# Substitutions in a minibinder against a bacterial GYD domain-containing protein

Target, a bacterial GYD domain-containing protein: MAHYLVQASYTSGSWATQIKDPQNRIEQVGKMFAAKGIKFLCGFYSFGKYDICFIAEGPDNPTMASALIAAGAGGALSKMHTTVLMTPEEGLEAIKAAGSVEYRPPGS

Starting minibinder: SEEAEFVRNMLELMLEWKSMTPAQKRTFARKVKKLAKEAKKEYGPDDFNVIVDEDDDDDDDDGVTVKIGESNGNRAIIIAMLKAAVEAAKNQ

Predicted starting complex, target first:
């Protein structure tokens, strides 16, 4: 399973719609994407550069990308940025494996 | 519902925050940081769903992130804290 940090902001129209009829959209979107094996692990409102962020778990990059493209095509989001994550266990495996990677700096 | 009311309050507070000047946003973040520290002492850190960036490191990136979880134990406290921070920012 792969992990992702997704940050996004709402359009003005989406803000108006949500204030008029507030719902936990992160939970609703999580349920919509569950059929693709995507699970939202946690979600946050943010006072800053983005309006929301969440950490998601999914089977692979193409599956997650398809869900994010569909969300973006819906017109409710003005910005979206996705960072691919590694678990601490995956990071440790990478660190252990680094010793066996043959690397030559440029000019070597 | 209780969740819907929490969401409405959060969205309205986010809109108020977006209308603030940079100075007001700094005051908002400092007030949230202070109130969050006090709340963590009183209620413990385990159920408190607010993250405030540290500004003791001369970091200009002061932000506030509020967890949207299935637990609702601290929702009222979080809303009250953010409302107090908005009032502090407005009184500059």
């Amino acid at each position: 399973m792969a992990h992702y940090l997704v940050q996004a902001s709402y359009t003005s129209g989406s803000w108006a719609t949500q204030i008029k009829d507030p719902q936990n959209r992160i939970e609703q979107v999580g349920k919509m994407f569950a059929a693709k094996g995507i699970k939202f692990l946690c979600g946050f409102y943010s006072f800053g550069k983005y309006d929301i962020c969440f950490i998601a778990e999914g089977p692979d990059n193409p599956t997650m990308a398809s869900a994010l493209i569909a969300a973006g095509a819906g017109g409710a989001l003005s910005k979206m940025h996705t960072t691919v994550l590694m678990t601490p266990e995956e990071g440790l495996e990478a660190i252990k494996a680094a010793g066996s990677v043959e690397y030559r700096p440029p000019g070597s | 519902s209780e969740e819907a009311e929490f969401v409405r309050n959060m969205l309205e507070l986010m809109l108020e925050w977006k209308s603030m000047t940079p100075a007001q946003k700094r005051t908002f973040a400092r007030k949230v940081k202070k109130l969050a520290k006090e709340a963590k002492k009183e209620y413990g850190p385990d159920d408190f769903n607010v993250i405030v960036d540290e500004d003791d490191d001369d970091d200009d990136d002061d932000g506030v992130t509020v967890k949207i979880g299935e637990s609702n134990g601290n929702r009222a406290i979080i809303i009250a804290m953010l409302k107090a921070a908005v009032e502090a920012a407005k009184n500059q």

Every structure and binding outcome described here is a computational prediction, not a measurement.

## The binder's first helix, second strand and loops

Given p.Glu12Lys, the mutant is expected to surpass the starting design in binding the target. In binder helix 1, both glutamate and lysine only graze target Ile19, while binder Ala4 loses contact with target Pro22. These contacts do not explain the gain. This mutant becomes the template, the design on which further substitutions are made.

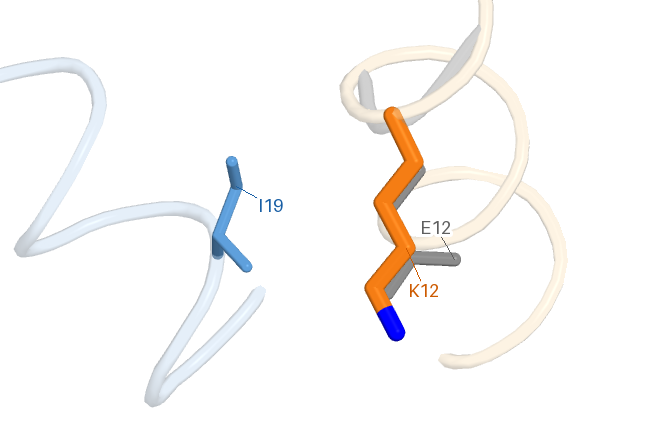
Substitution p.Glu12Lys beside target Ile19, with the old side chain gray, the new one orange and the target blue. Throughout, dashed lines are the polar contacts of just the one model drawn; the text goes by what most predictions agree on, which may be fewer bonds.

It would seem that p.Gly69Pro leaves predicted affinity lower. Gly69, in binder strand 2, lightly brushes target Gly43 and Phe44, whereas proline makes no stable contact. The backbone hydrogen bond to target Phe47 also moves from binder Val66 to Val64. Proline restricts the backbone and lacks an amide hydrogen, which may disturb the strand pairing.

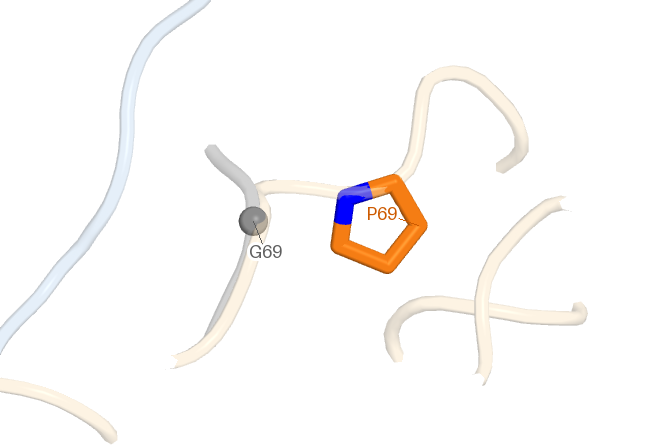
Substitution p.Gly69Pro, with the old binder laid onto the new pose and no target residue near enough to draw.

The computed verdict on p.Phe48Asp is much worsened binding. Neither side chain at this binder loop position has lasting contact with the target, so the interface offers no explanation. Replacing an aromatic ring with a charge might unsettle the binder's own fold.

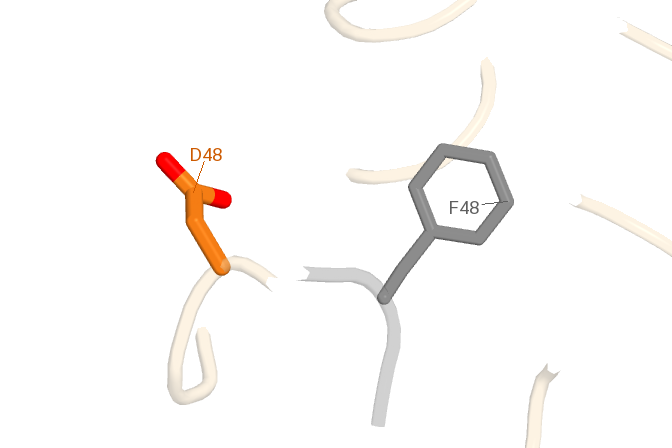
Substitution p.Phe48Asp, with the old binder laid onto the new pose and no target residue within drawing range.

Applied to the template, p.Leu15Ala disfavors binding in the model. Leu15, in helix 1, rests against target Trp15 and Ile19. Alanine keeps neither contact and is probably too short to cover this hydrophobic patch.

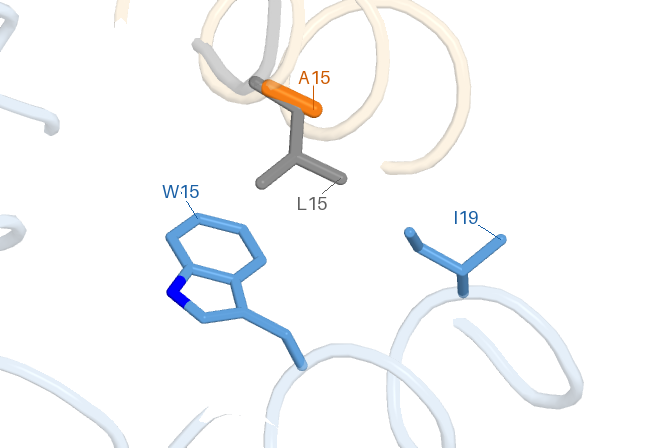
Substitution p.Leu15Ala with target Trp15 and Ile19.

## The target strand around Phe44

With p.Glu70Phe, the mutant is expected to fall short of the template. Glu70, in the loop after binder strand 2, contacts target Ile26 and Gly43 and forms a backbone hydrogen bond with Gly43. Phenylalanine exchanges these for contact with target Tyr45, and binder Val7 leaves target Gln23. The rigid ring may pull the loop away from its backbone partner.

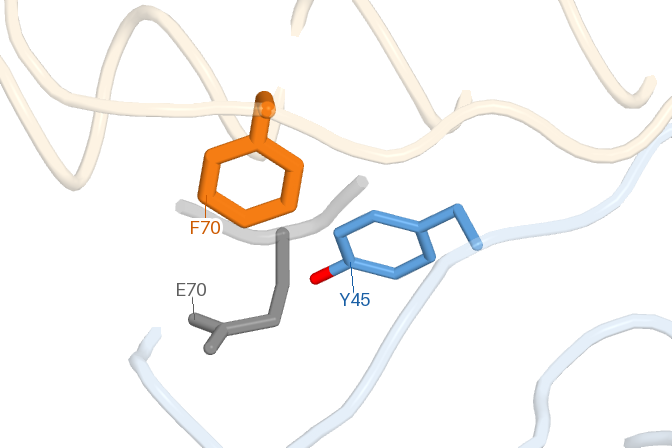
Substitution p.Glu70Phe with target Tyr45, the old binder laid onto the new pose.

Together, p.Asn49Lys and p.Lys67Pro appear to lower predicted affinity. Position 49, in binder strand 1, loses its faint contact with target Phe44. At position 67, proline retains Phe44 but loses target Cys53, and the hydrogen bond to target Phe47 again shifts from binder Val66 to Val64. A proline within the strand is a plausible cause, although neither substitution is tested alone.

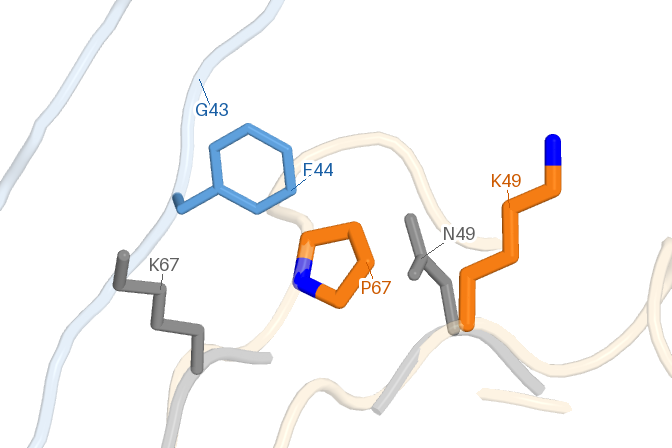
Substitutions p.Lys67Pro and p.Asn49Lys with target Gly43 and Phe44, the old binder laid onto the new pose.

## The target helix around Trp15

For p.Leu11Met with p.Lys12Tyr, the computed verdict is greatly worsened binding. Met11 touches target Trp15, Gln18 and Ile19, as leucine does. Tyr12 settles against Ile19, which lysine only skims, while binder Leu15 loses that same partner. This pair alone cannot show which substitution is responsible.

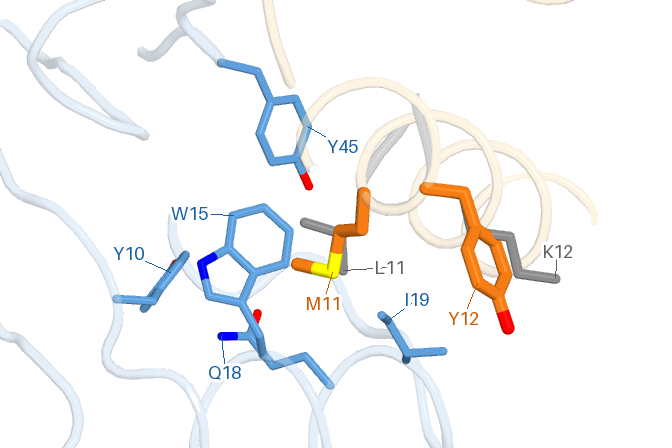
Substitutions p.Leu11Met and p.Lys12Tyr with target Tyr10, Trp15, Gln18, Ile19 and Tyr45.

Applied singly to the template, p.Leu11Met strongly disfavors modelled binding, so a large loss does not require Tyr12. Methionine keeps target Trp15 and Ile19 but loses Gln18. The strand pairing also slips, with binder Val64 and Val66 replacing Val66 and Ile68 opposite target Phe47 and Tyr45. Leucine's shape may seat the helix better than a flexible, unbranched chain does.

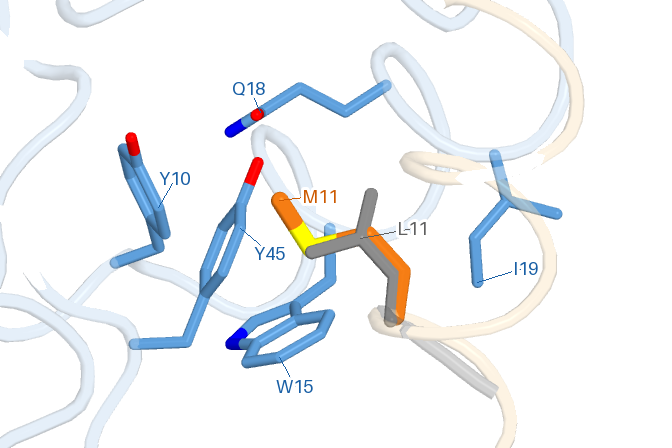
Substitution p.Leu11Met with target Tyr10, Trp15, Gln18, Ile19 and Tyr45.

Given p.Leu11Ile and p.Glu70His, the mutant is predicted to bind less well than the template. Ile11 retains leucine's partners, but binder Leu15 loses target Ile19 and binder Lys18 loses target Trp15. His70 gives up target Ile26 and Gly43, including the backbone hydrogen bond. Either altered helix packing or the detached loop could account for the decline.

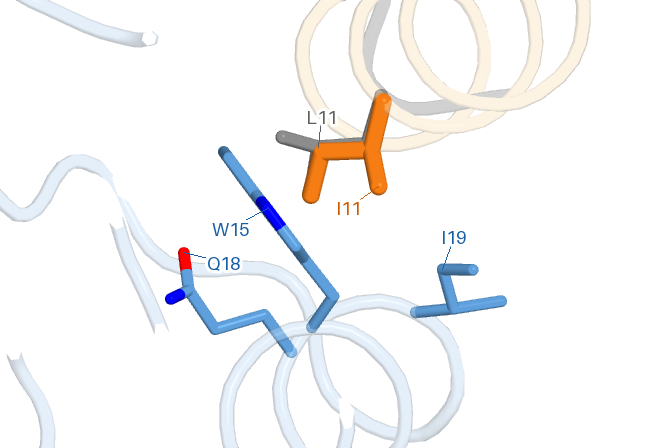
Substitution p.Leu11Ile with target Trp15, Gln18 and Ile19.

## Where helix 1 and the binder's strands meet the target

It would seem that p.Phe6Lys with p.Val66Ala leaves predicted affinity far lower. In the template, Phe6 of helix 1 only brushes target Tyr45, while Val66 lies against target Phe47 and hydrogen-bonds to its backbone. The mutant cannot be placed reliably, so its contacts are unknown. Both substitutions reduce hydrophobic surface, and either could affect the fold or the interface.

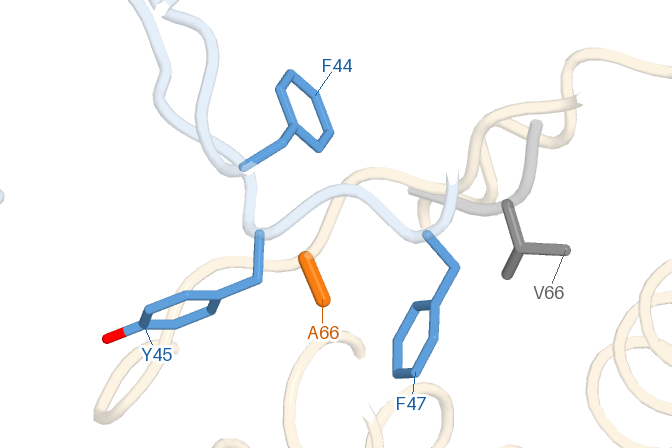
Substitution p.Val66Ala with target Phe44, Tyr45 and Phe47, the mutant laid onto the earlier design's pose.

The modelled verdict on p.Arg8Lys is worsened binding. Both side chains reach from helix 1 to target Pro22, but only arginine hydrogen-bonds to the backbone of target Ile19. The strand bond to target Phe47 also passes from binder Val66 to Val64. Since the charge is conserved, the reach and geometry of the guanidinium group probably matter.

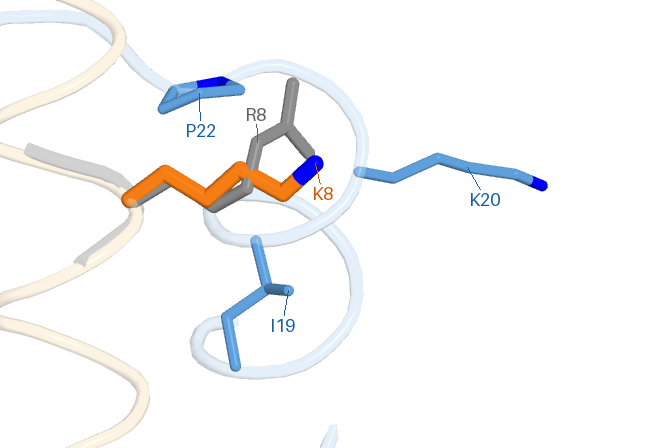
Substitution p.Arg8Lys with target Ile19, Lys20 and Pro22.

Applied together, p.Trp17Asn and p.Asn49Ile heavily disfavor predicted binding. In the template, Trp17 of helix 1 covers target Phe47 and Gly48, and Asn49 is marginal to target Phe44. No dependable arrangement emerges for the mutant. Loss of the large indole ring is a likely contributor, but its effect is not isolated.

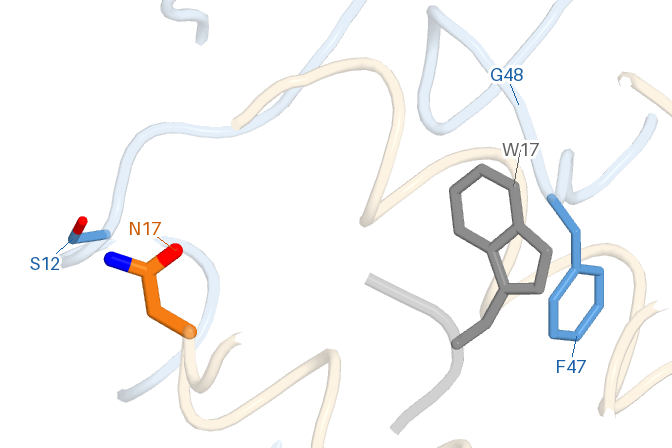
Substitution p.Trp17Asn with target Ser12, Phe47 and Gly48, the mutant laid onto the earlier design's pose.

With p.Leu15Met and p.Lys67Gln, binding is expected to fall below that of the template. Met15 keeps target Trp15 but loses Ile19, while Gln67 keeps target Phe44 and trades Cys53 for Ser46. The loss of Ile19 echoes the alanine mutant at position 15, although Gln67 may also contribute.

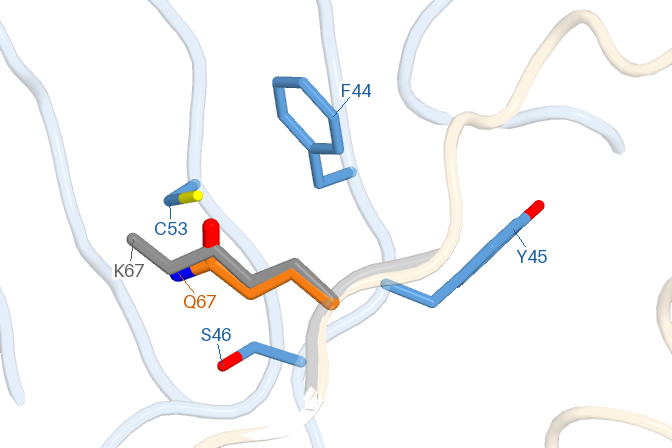
Substitution p.Lys67Gln with target Phe44, Tyr45, Ser46 and Cys53.

The pair p.Met14Leu and p.Lys18Gly appears to leave predicted affinity much lower. In the template's helix 1, Met14 nestles among target Trp15, Tyr45, Phe47 and Asp51, while Lys18 contacts Trp15 and forms a salt bridge with Asp51. The mutant's position on the target is uncertain. Glycine cannot form that bridge and tends to destabilize helices, and branched leucine may fit poorly in methionine's place.

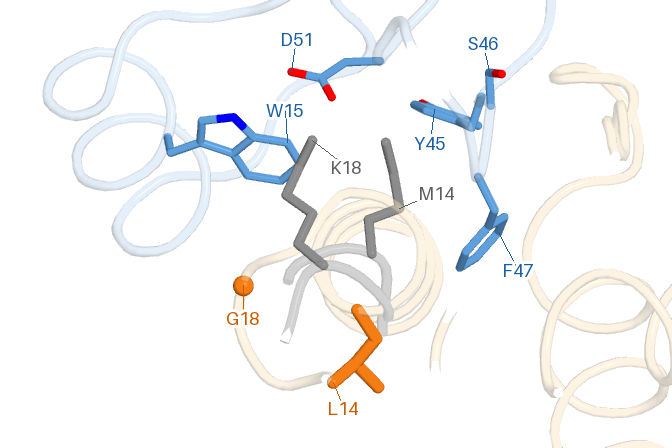
Substitutions p.Met14Leu and p.Lys18Gly with target Trp15, Tyr45, Ser46, Phe47 and Asp51, the mutant laid onto the earlier design's pose.

## The target surface around Gly43

For p.Lys67Arg with p.Glu70Phe, the computed verdict is sharply worsened binding. Arg67 preserves lysine's contacts with target Phe44 and Cys53. Phe70 now spreads across target Asn24, Ile26, Gly43, Phe44 and Tyr45, but again lacks the backbone hydrogen bond to Gly43. Broader contact may not compensate for that bond. The drop exceeds that of p.Glu70Phe alone, which the contacts leave unexplained.

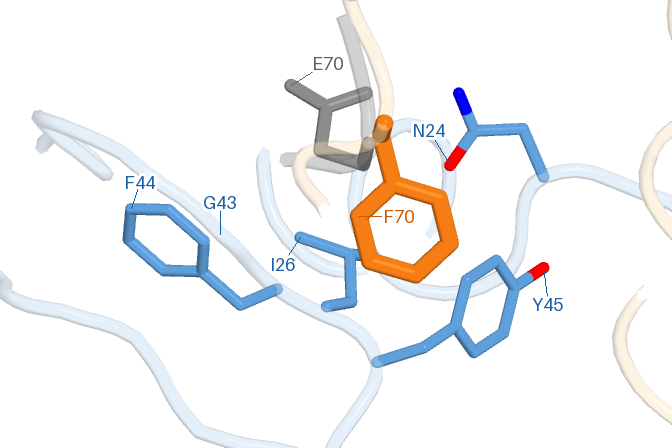
Substitution p.Glu70Phe with target Asn24, Ile26, Gly43, Phe44 and Tyr45.

Applied to the template, p.Val7Ile with p.Glu70Met favors predicted binding. In helix 1, Ile7 keeps target Pro22 and exchanges Gln23 for Asn24, while binder Lys12 gains firmer contact with target Ile19. Met70 retains target Ile26 and Gly43, including the backbone hydrogen bond, and extends to Phe44, Tyr45, Ile52 and Phe54. Its flexible, nonpolar chain may fill this hydrophobic site without displacing the backbone, although the gain cannot be assigned to either substitution alone. Both are retained.

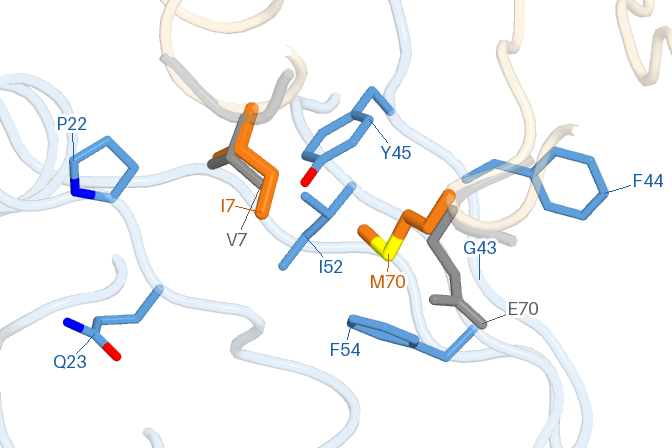
Substitutions p.Glu70Met and p.Val7Ile with target Pro22, Gln23, Gly43, Phe44, Tyr45, Ile52 and Phe54.

## The interface as a whole

The best design carries p.Val7Ile, p.Glu12Lys and p.Glu70Met. It is predicted to bind far better than the starting design, and its interface is modelled with confidence.

Final minibinder: SEEAEFIRNMLKLMLEWKSMTPAQKRTFARKVKKLAKEAKKEYGPDDFNVIVDEDDDDDDDDGVTVKIGMSNGNRAIIIAMLKAAVEAAKNQ

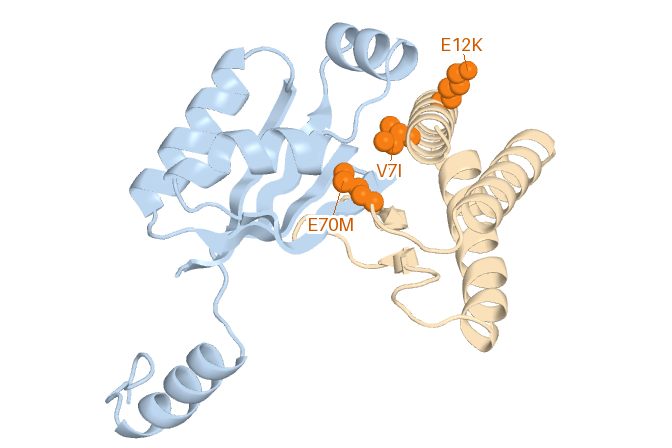
The final complex, with the target pale blue, the binder pale orange and side chains that differ from the start as orange spheres.

The predictions favor a binder helix that presents leucines at positions 11 and 15 to target Trp15 and Ile19, with Arg8 reaching the Ile19 backbone. Lysine is preferred to glutamate at position 12, for reasons that remain unclear. The best design also keeps Met14 and Trp17 against target Phe47 and Lys18 paired with target Asp51, though these are tested only in double mutants.

Along the target's strand, the models favor backbone hydrogen bonds from binder positions 66, 68 and 70 to target Phe47, Tyr45 and Gly43, respectively. Flexible, hydrophobic methionine at position 70 is favored in combination with isoleucine at position 7, beside target Pro22.

The predictions argue against proline in strand 2, aromatic rings at position 70, methionine at position 11, alanine at position 15 and lysine at position 8. They also disfavor aspartate in place of binder Phe48, even though that residue makes no lasting contact with the target.